# Fitting an antibody to a helix-turn-helix surface

On the HTH domain protein of Lachnoanaerobaculum saburreum, this antibody Fv covers a helix rich in charged side chains, along with neighboring loops and strands.

Target: MYDKEGNKEGNKEGNKDVSYSDLNETQKVILQAIKNNPNITKREIQEKIGKGKTAVDRGISNLKEKGYIEHIGSNRTGYWKILR

Starting antibody: VH: EVQLLESGGGLVQPGGSLRLSCGASGFIVNNYRMSWVRQAPQKGLEWVSGIIVSTGTTNYADSVKGRFTISRDNSRNTVYLQMNSLRAEDTAIYYCAKAQVYDDDDSGKVKSAPWGQGTLVTVSS VL: DIVMTQSPDSLAVSLGERATINCKSSQSLYDGFFEKNRLAWYQQKPGQPPKVLISWASIRVSGVPDRFSGSGSGTDFTLTINSLQAEDVAVYFCQQTLSYPWTFGQGTRLEIK

Predicted structure:
Amino acid sequence: MYDKEGNKEGNKEGNKDVSYSDLNETQKVILQAIKNNPNITKREIQEKIGKGKTAVDRGISNLKEKGYIEHIGSNRTGYWKILR
Amino acid sequence: EVQLLESGGGLVQPGGSLRLSCGASGFIVNNYRMSWVRQAPQKGLEWVSGIIVSTGTTNYADSVKGRFTISRDNSRNTVYLQMNSLRAEDTAIYYCAKAQVYDDDDSGKVKSAPWGQGTLVTVSS
Amino acid sequence: DIVMTQSPDSLAVSLGERATINCKSSQSLYDGFFEKNRLAWYQQKPGQPPKVLISWASIRVSGVPDRFSGSGSGTDFTLTINSLQAEDVAVYFCQQTLSYPWTFGQGTRLEIK
Repeated sequence: MYDKEGNKEGNKEGNKDVSYSDLNETQKVILQAIKNNPNITKREIQEKIGKGKTAVDRGISNLKEKGYIEHIGSNRTGYWKILR
Repeated sequence: EVQLLESGGGLVQPGGSLRLSCGASGFIVNNYRMSWVRQAPQKGLEWVSGIIVSTGTTNYADSVKGRFTISRDNSRNTVYLQMNSLRAEDTAIYYCAKAQVYDDDDSGKVKSAPWGQGTLVTVSS
Repeated sequence: DIVMTQSPDSLAVSLGERATINCKSSQSLYDGFFEKNRLAWYQQKPGQPPKVLISWASIRVSGVPDRFSGSGSGTDFTLTINSLQAEDVAVYFCQQTLSYPWTFGQGTRLEIK
């Protein structure tokens, strides 16, 4: 269903850079995997995108530093918050 | 080429205010965490404040909370530091810094992320 | 706040020799998610802004010569400069980025002997 004007739109999508011109392909696919499942683990990301632990860690680090995601929770038991 | 240019420093009386600017070129500030770091004369470095520009989420050192405000203007590709109730101990060179990220080429190295040249703030009684 | 303590405060090393600078943190800098330590090393030459040399305790920033290396974990870290060059005269700082406020060591001044 749509916003109060009846428009079909993700105001969330309209507020975010859906082209992701500042991300490489690995970062884009990691971001998409997280968007699809905010509880996804690093190992599940590795399996989904076919990349090793090091590549996934670097991509996640860049996504955090670029303000796309934030890990919520303490002691490694949290989930991913999508920021943009 | 990433470049940062700080400006707005100067001489001010205790209790006064200044607004620092950090103009960026070679990247879009909205895509990064940005920080202010200061260095007092003959002293070390002190992180002052940071902002996730896209969300506006901010953090401050305890020494400046309630007195300093970090902000941004995406149309000017610029980050600001509003400094109020200035004290002698705020005297420093203020640097702006962009977040470090891994190189896109999968080399495993971190990209060079130069700081600006800094702007001097002198708070003199 | 995590206190960062460097040693020595200053040192002099002959050209071509090894310089070693130590940094100790009051708490572990280990990031369990990334399985790495959140420690960076900076170089600052007179009249210039600081420049990042090493991130994640041991990862060189692009363009930094191979003679610079970082090692250590937990609370004890080392910056090593092999085969010291004249242009390496600077003040060196360590920094932690594990928890706010991010904090720096007091600096170590390196001179050529």

All structures and outcomes here are computed, and none has been checked by experiment. H: and L: mark the antibody's heavy and light chains, each numbered sequentially, and unprefixed residues are the target's. Each mutant is made from, and compared with, the best design so far, called the reference.

## The light-chain edge and the rim

The first mutant combines H:Asp106Glu, L:Phe34Lys and L:Arg38Glu. H:Asp106 grazes Asn24 and Arg58, L:Phe34 rests against Asp57, Ile60, Ser61 and Lys64, and L:Arg38 sits near the similarly charged Lys64. The combination is predicted to be very harmful. No reliable binding mode emerges, perhaps because lysine cannot replace the ring's packing.

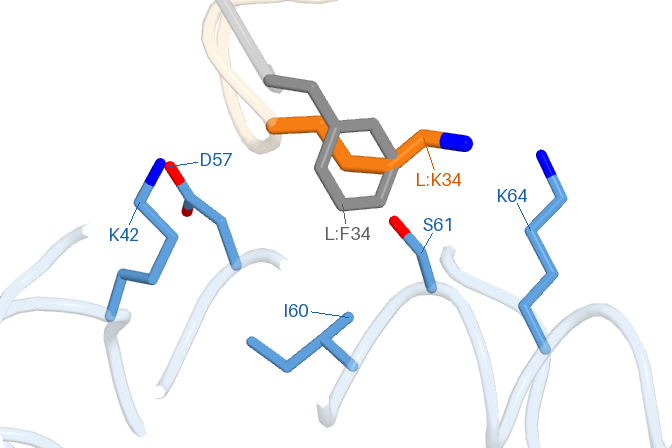
L:Phe34Lys, old side chain gray and new orange, with target residues Lys42, Asp57, Ile60, Ser61 and Lys64 in blue. These views use one predicted model apiece and draw its polar contacts as dashes; a bond that most other predictions lack is treated as absent in the text.

L:Gly32Ser and L:Ile59Thr alter CDR-L1 and CDR-L2 residues with no lasting target contact. This mutant is expected to be a much weaker binder. It finds no convincing placement, which the contacts do not explain.

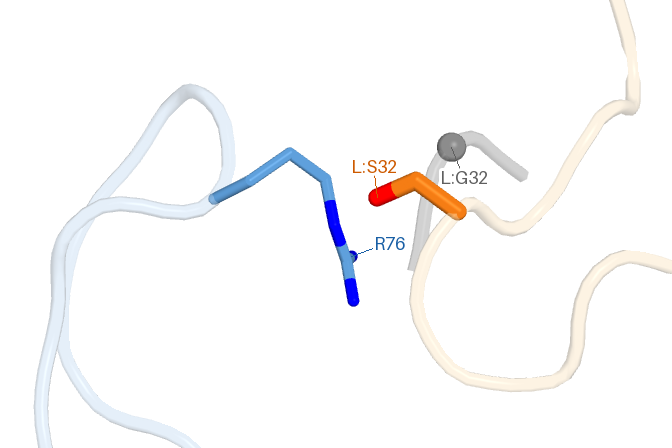
L:Gly32Ser near Arg76, overlaid on the reference pose.

H:Asn31Arg replaces a CDR-H1 residue that touches Asp22 and hydrogen-bonds to Arg84, while L:Gly32Glu revisits the contact-free glycine. The pair is predicted to be harmless, with no gain, so the reference stays. Salt bridges link H:Arg31 to Asp22, L:Glu32 to Arg76 and H:Asp104 to Lys66, but repulsion between H:Arg31 and Arg84 may offset them.

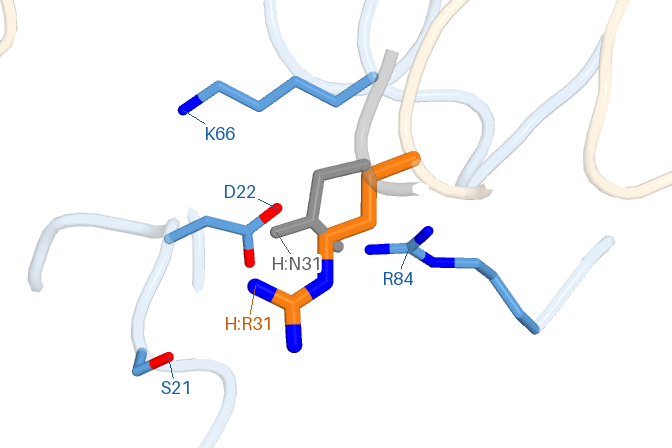
H:Asn31Arg with Ser21, Asp22, Lys66 and Arg84.

Next come H:Ser107Ile, at a residue brushing Arg58, and L:Asp31Glu, at one without a steady partner. Together they are predicted to be damaging. H:Ile107 holds no contact, while L:Glu31 pairs with Lys64. The antibody shifts and gains other contacts, leaving the cause unclear.

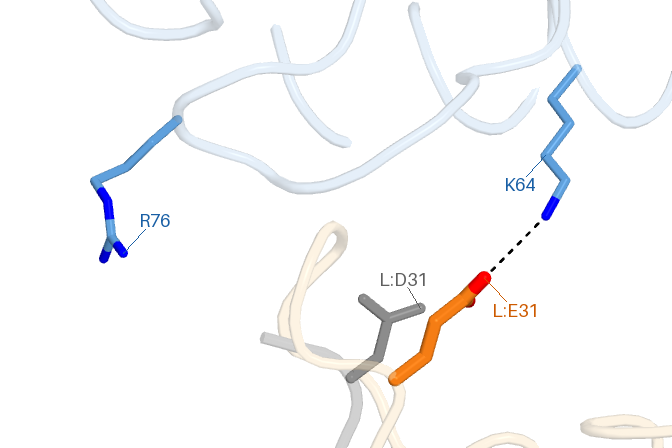
L:Asp31Glu with Lys64 and Arg76.

## Heavy-chain loops over the central helix

H:Ile52Tyr changes a CDR-H2 residue skimming Gly67, and H:Asp104Arg a CDR-H3 residue lightly touching Asn24, Gln27 and Asn62. A far weaker binder is expected. The complex cannot be modelled confidently, possibly because the larger side chains crowd the interface.

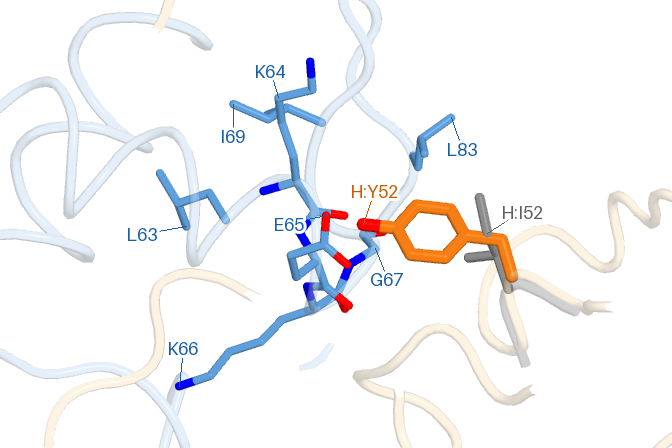
H:Ile52Tyr on the reference pose, with Lys64, Glu65, Lys66, Gly67 and Leu83.

Another mutant carries H:Asn31Lys, H:Gln100Arg and H:Tyr102Glu. The asparagine meets Asp22 and Arg84, and the glutamine grazes Glu65. The tyrosine lies across Arg58, Ser61 and Asn62, its backbone hydrogen-bonding to Asn62. These substitutions are predicted to be severely damaging, leaving no dependable pose. Losing the broad ring is one plausible cause.

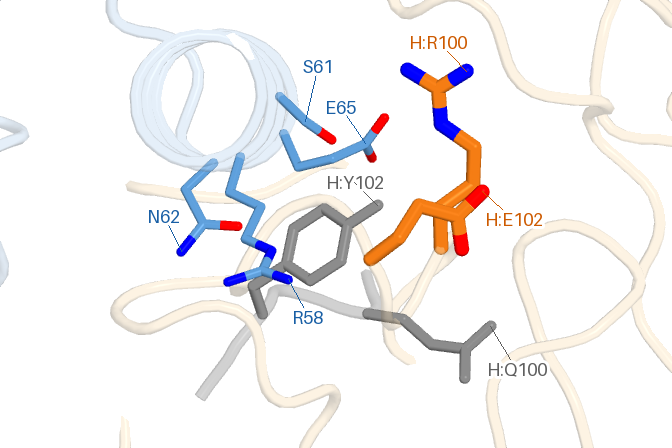
H:Tyr102Glu and H:Gln100Arg on the reference pose, with Arg58, Ser61, Asn62 and Glu65.

H:Ala99Lys and H:Val101Trp replace an alanine against Glu65 and a valine against Asn62 and Lys66. The pair is predicted to be very harmful. No clear pose remains, suggesting too little room for such bulk.

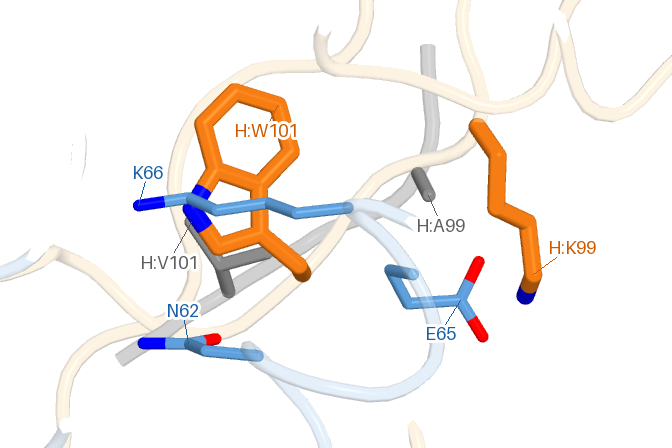
H:Val101Trp and H:Ala99Lys with Asn62, Glu65 and Lys66.

H:Ala99Ser changes the same alanine beside Glu65, joined by L:Tyr30Leu and L:Gly32Glu at positions lacking steady contacts. The trio is predicted to be helpful and becomes the reference. H:Ser99 only brushes Glu65, L:Glu32 grazes Asn75 and L:Leu30 stays free. The pose moves, settling H:Asp104 against Asn24 and L:Phe33 against His71, while H:Arg33 loses its backbone hydrogen bond with Glu65. This reseating may explain the gain, though no single substitution can be credited.

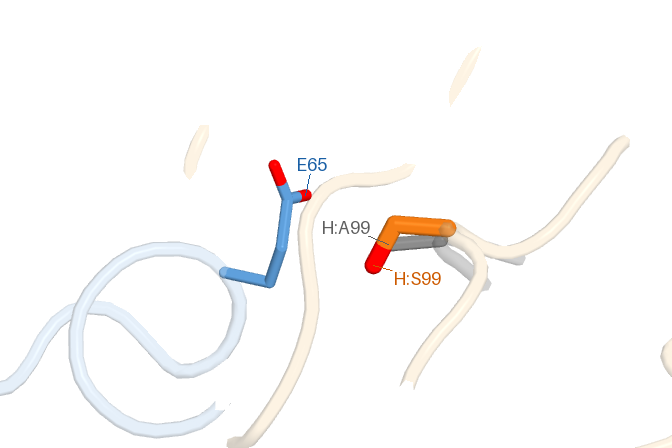
H:Ala99Ser beside Glu65, with the earlier antibody overlaid on the mutant's pose.

H:Val101Leu lengthens the side chain against Asn62 and Lys66, alongside L:Asn37Asp, which has no regular partner. Both together are predicted to be tolerated, without benefit, and are not kept. In a shifted pose the leucine also reaches Glu65, but H:Tyr32 loses its packing against Lys66, perhaps an even trade.

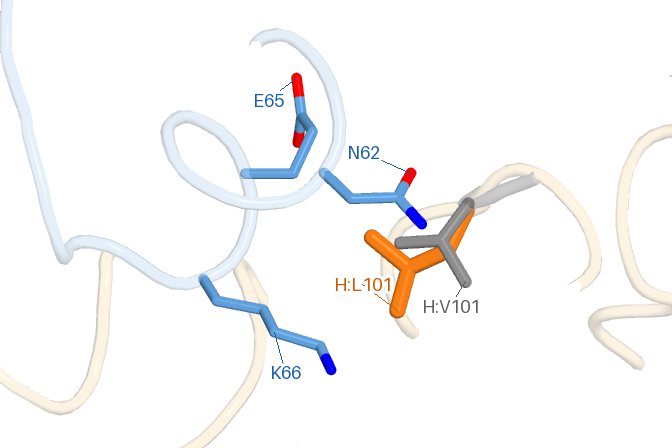
H:Val101Leu with Asn62, Glu65 and Lys66.

## The helix and its neighboring loops

H:Asn31Asp alters the partner of Asp22 and Arg84, while H:Asp104His replaces a residue now touching Asn24 and hydrogen-bonding to Gln27. The mutant is expected to be a much weaker binder and has no trustworthy pose. Repulsion from Asp22 or loss of the Gln27 bond could be responsible.

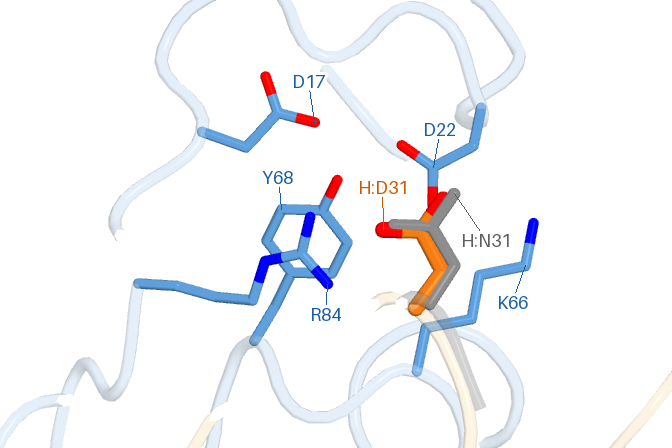
H:Asn31Asp on the reference pose, with Asp17, Asp22, Lys66, Tyr68 and Arg84.

H:Tyr102Glu again replaces the ring over Arg58, Ser61 and Asn62, this time with H:Lys111Glu at a noncontacting position. The result is predicted to be highly damaging, with no settled placement. Glutamate probably cannot cover the helix as tyrosine does, even with Arg58 nearby, although it is never tested alone.

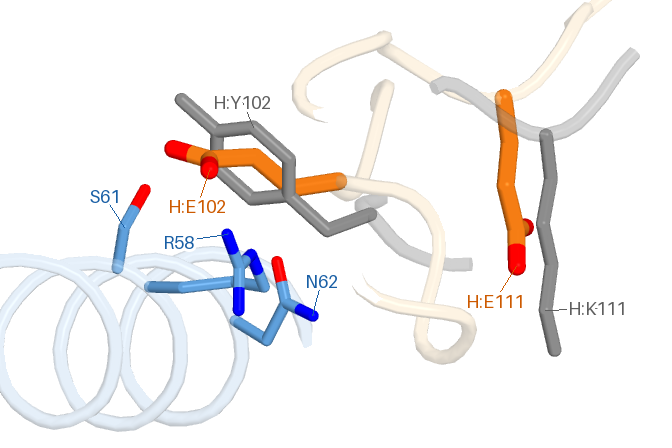
H:Tyr102Glu and H:Lys111Glu with Arg58, Ser61 and Asn62.

H:Thr55Val changes the CDR-H2 residue resting on Leu83, and H:Val101Leu the one on Asn62 and Lys66. This pairing is predicted to be advantageous and is carried forward. H:Val55 keeps Leu83, and H:Leu101 adds Glu65. As the pose adjusts, H:Ser54 hydrogen-bonds to the Lys66 backbone and H:Tyr32 leaves Lys66. Since the earlier leucine mutant is neutral, matching nonpolar valine to Leu83 may make the difference.

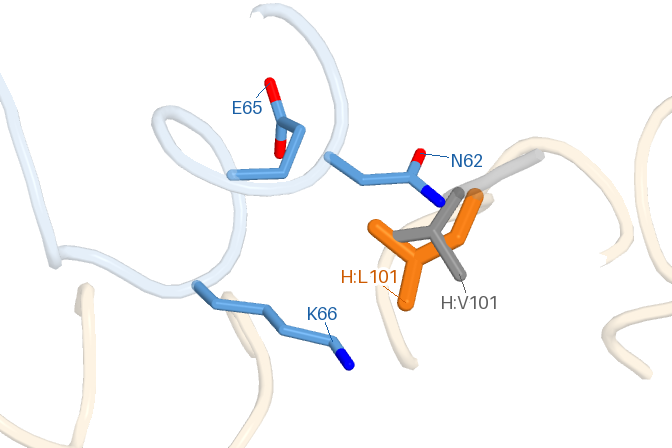
H:Val101Leu alongside Asn62, Glu65 and Lys66.

H:Asn31Lys, H:Tyr32Lys and H:Ser54Leu follow. Here the asparagine touches Asp22, the tyrosine grazes Glu65, and the serine hydrogen-bonds to Arg84 and the Lys66 backbone. The set is predicted to be very harmful. H:Lys31 gains a salt bridge to Asp22 and hydrogen bonds to Ser19 and Tyr68, while H:Lys32 merely brushes Glu65. H:Leu54 lies against Gly67, Tyr68 and Arg84 but lacks the bond to Lys66, a loss that may outweigh these additions.

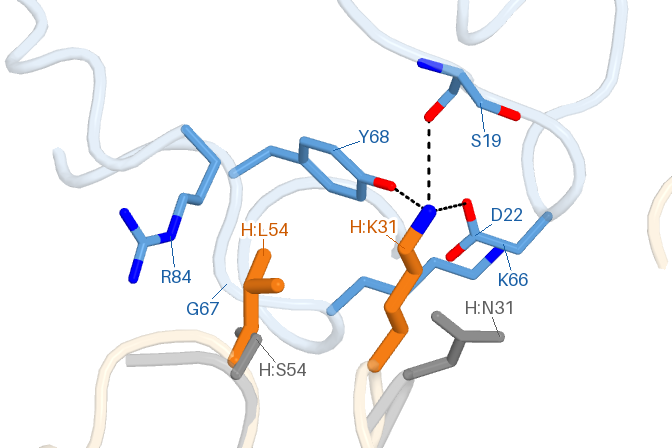
H:Ser54Leu and H:Asn31Lys with Ser19, Asp22, Lys66, Gly67, Tyr68 and Arg84.

## The patch around Ile60 and Trp80

H:Val29Phe, at a position without stable contact, accompanies L:Phe33Leu, where the ring meets Lys42, Ile60, His71, Asn75 and Trp80. The mutant is expected to be a stronger binder and takes over as reference. L:Leu33 retains the backbone hydrogen bond to Lys42 and nestles against Lys64, His71 and Trp80. H:Asn31 gains contact with Lys66, and H:Arg33 presses on Glu65 and bonds to the Lys64 backbone. The smaller leucine may allow closer seating, or H:Phe29 may reshape its loop.

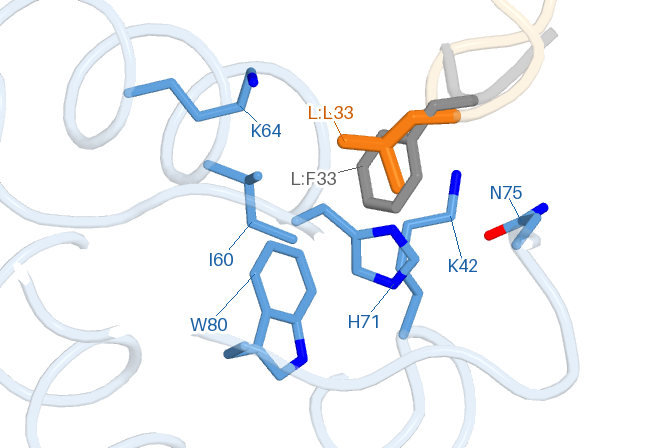
L:Phe33Leu with Lys42, Ile60, Lys64, His71, Asn75 and Trp80.

H:Ser99Asn and L:Phe34Arg replace the serine grazing Glu65 and the ring on Asp57, Ile60, Ser61 and Lys64. They are predicted to be severely damaging, and no credible complex forms. Like lysine earlier, arginine probably sits poorly beside Ile60 and Lys64.

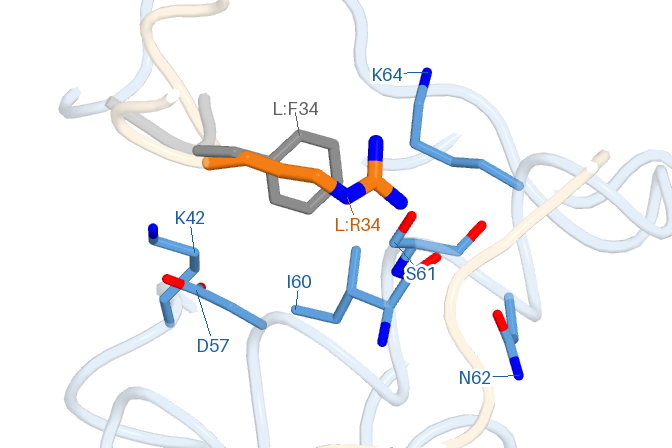
L:Phe34Arg on the reference pose, with Asp57, Ile60, Ser61 and Lys64.

H:Val55Tyr changes the contact with Leu83 and Arg84, and L:Leu33Asp the contact with Lys64, His71 and Trp80. This is expected to be a far weaker binder. In a shifted pose, H:Tyr55 keeps only Leu83. L:Asp33 forms a salt bridge with Lys64 but gives up His71 and Trp80, likely a poor exchange.

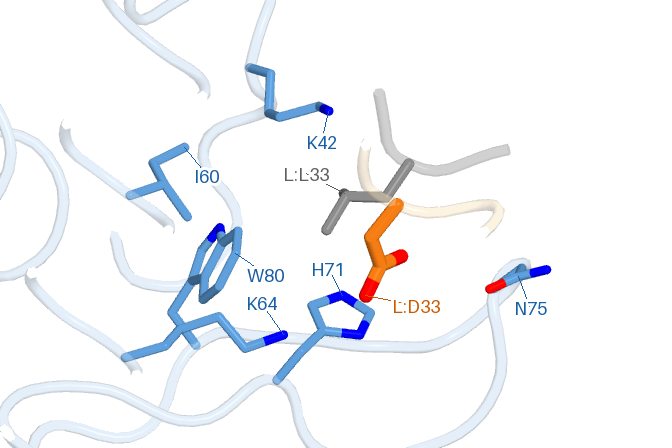
L:Leu33Asp with Lys42, Ile60, Lys64, His71, Asn75 and Trp80.

## The whole interface

The best design carries H:Val29Phe, H:Thr55Val, H:Ala99Ser, H:Val101Leu, L:Tyr30Leu, L:Gly32Glu and L:Phe33Leu. Its interface is confidently modelled, and it is expected to be a much stronger binder than the starting antibody.

Final antibody: VH: EVQLLESGGGLVQPGGSLRLSCGASGFIFNNYRMSWVRQAPQKGLEWVSGIIVSVGTTNYADSVKGRFTISRDNSRNTVYLQMNSLRAEDTAIYYCAKSQLYDDDDSGKVKSAPWGQGTLVTVSS VL: DIVMTQSPDSLAVSLGERATINCKSSQSLLDELFEKNRLAWYQQKPGQPPKVLISWASIRVSGVPDRFSGSGSGTDFTLTINSLQAEDVAVYFCQQTLSYPWTFGQGTRLEIK

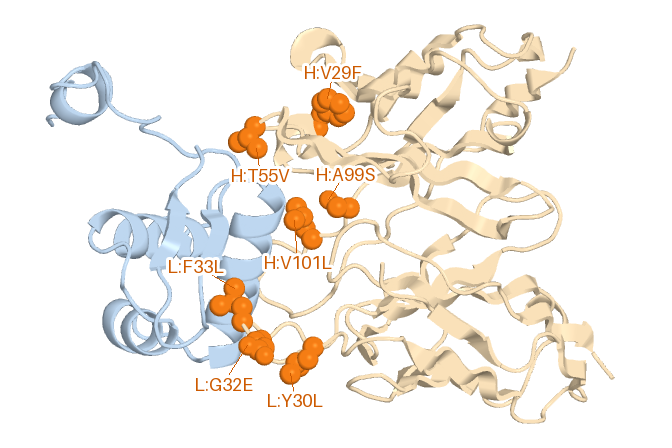
The final complex, target pale blue and antibody pale orange, with side chains that differ from the start as orange spheres.

Because substitutions always come in groups, preferences at single positions are inferences. The predictions favor aromatic rings at H:102 and L:34 against the central helix, and moderately sized nonpolar side chains nearby: H:Leu101 by Lys66, H:Val55 on Leu83 and L:Leu33 on Trp80.

Around that packing, they favor hydrogen bonds from H:Ser54 to the Lys66 backbone and H:Asp104 to Gln27. Salt bridges from H:Arg33 and L:Arg38 to Glu65, and from L:Glu35 to Lys53, complete the modelled interface.

They disfavor charge at H:102, L:33 and L:34, and very bulky residues at H:52, H:55, H:99 and H:101. On this charged surface, an extra salt bridge does not appear to repay lost packing.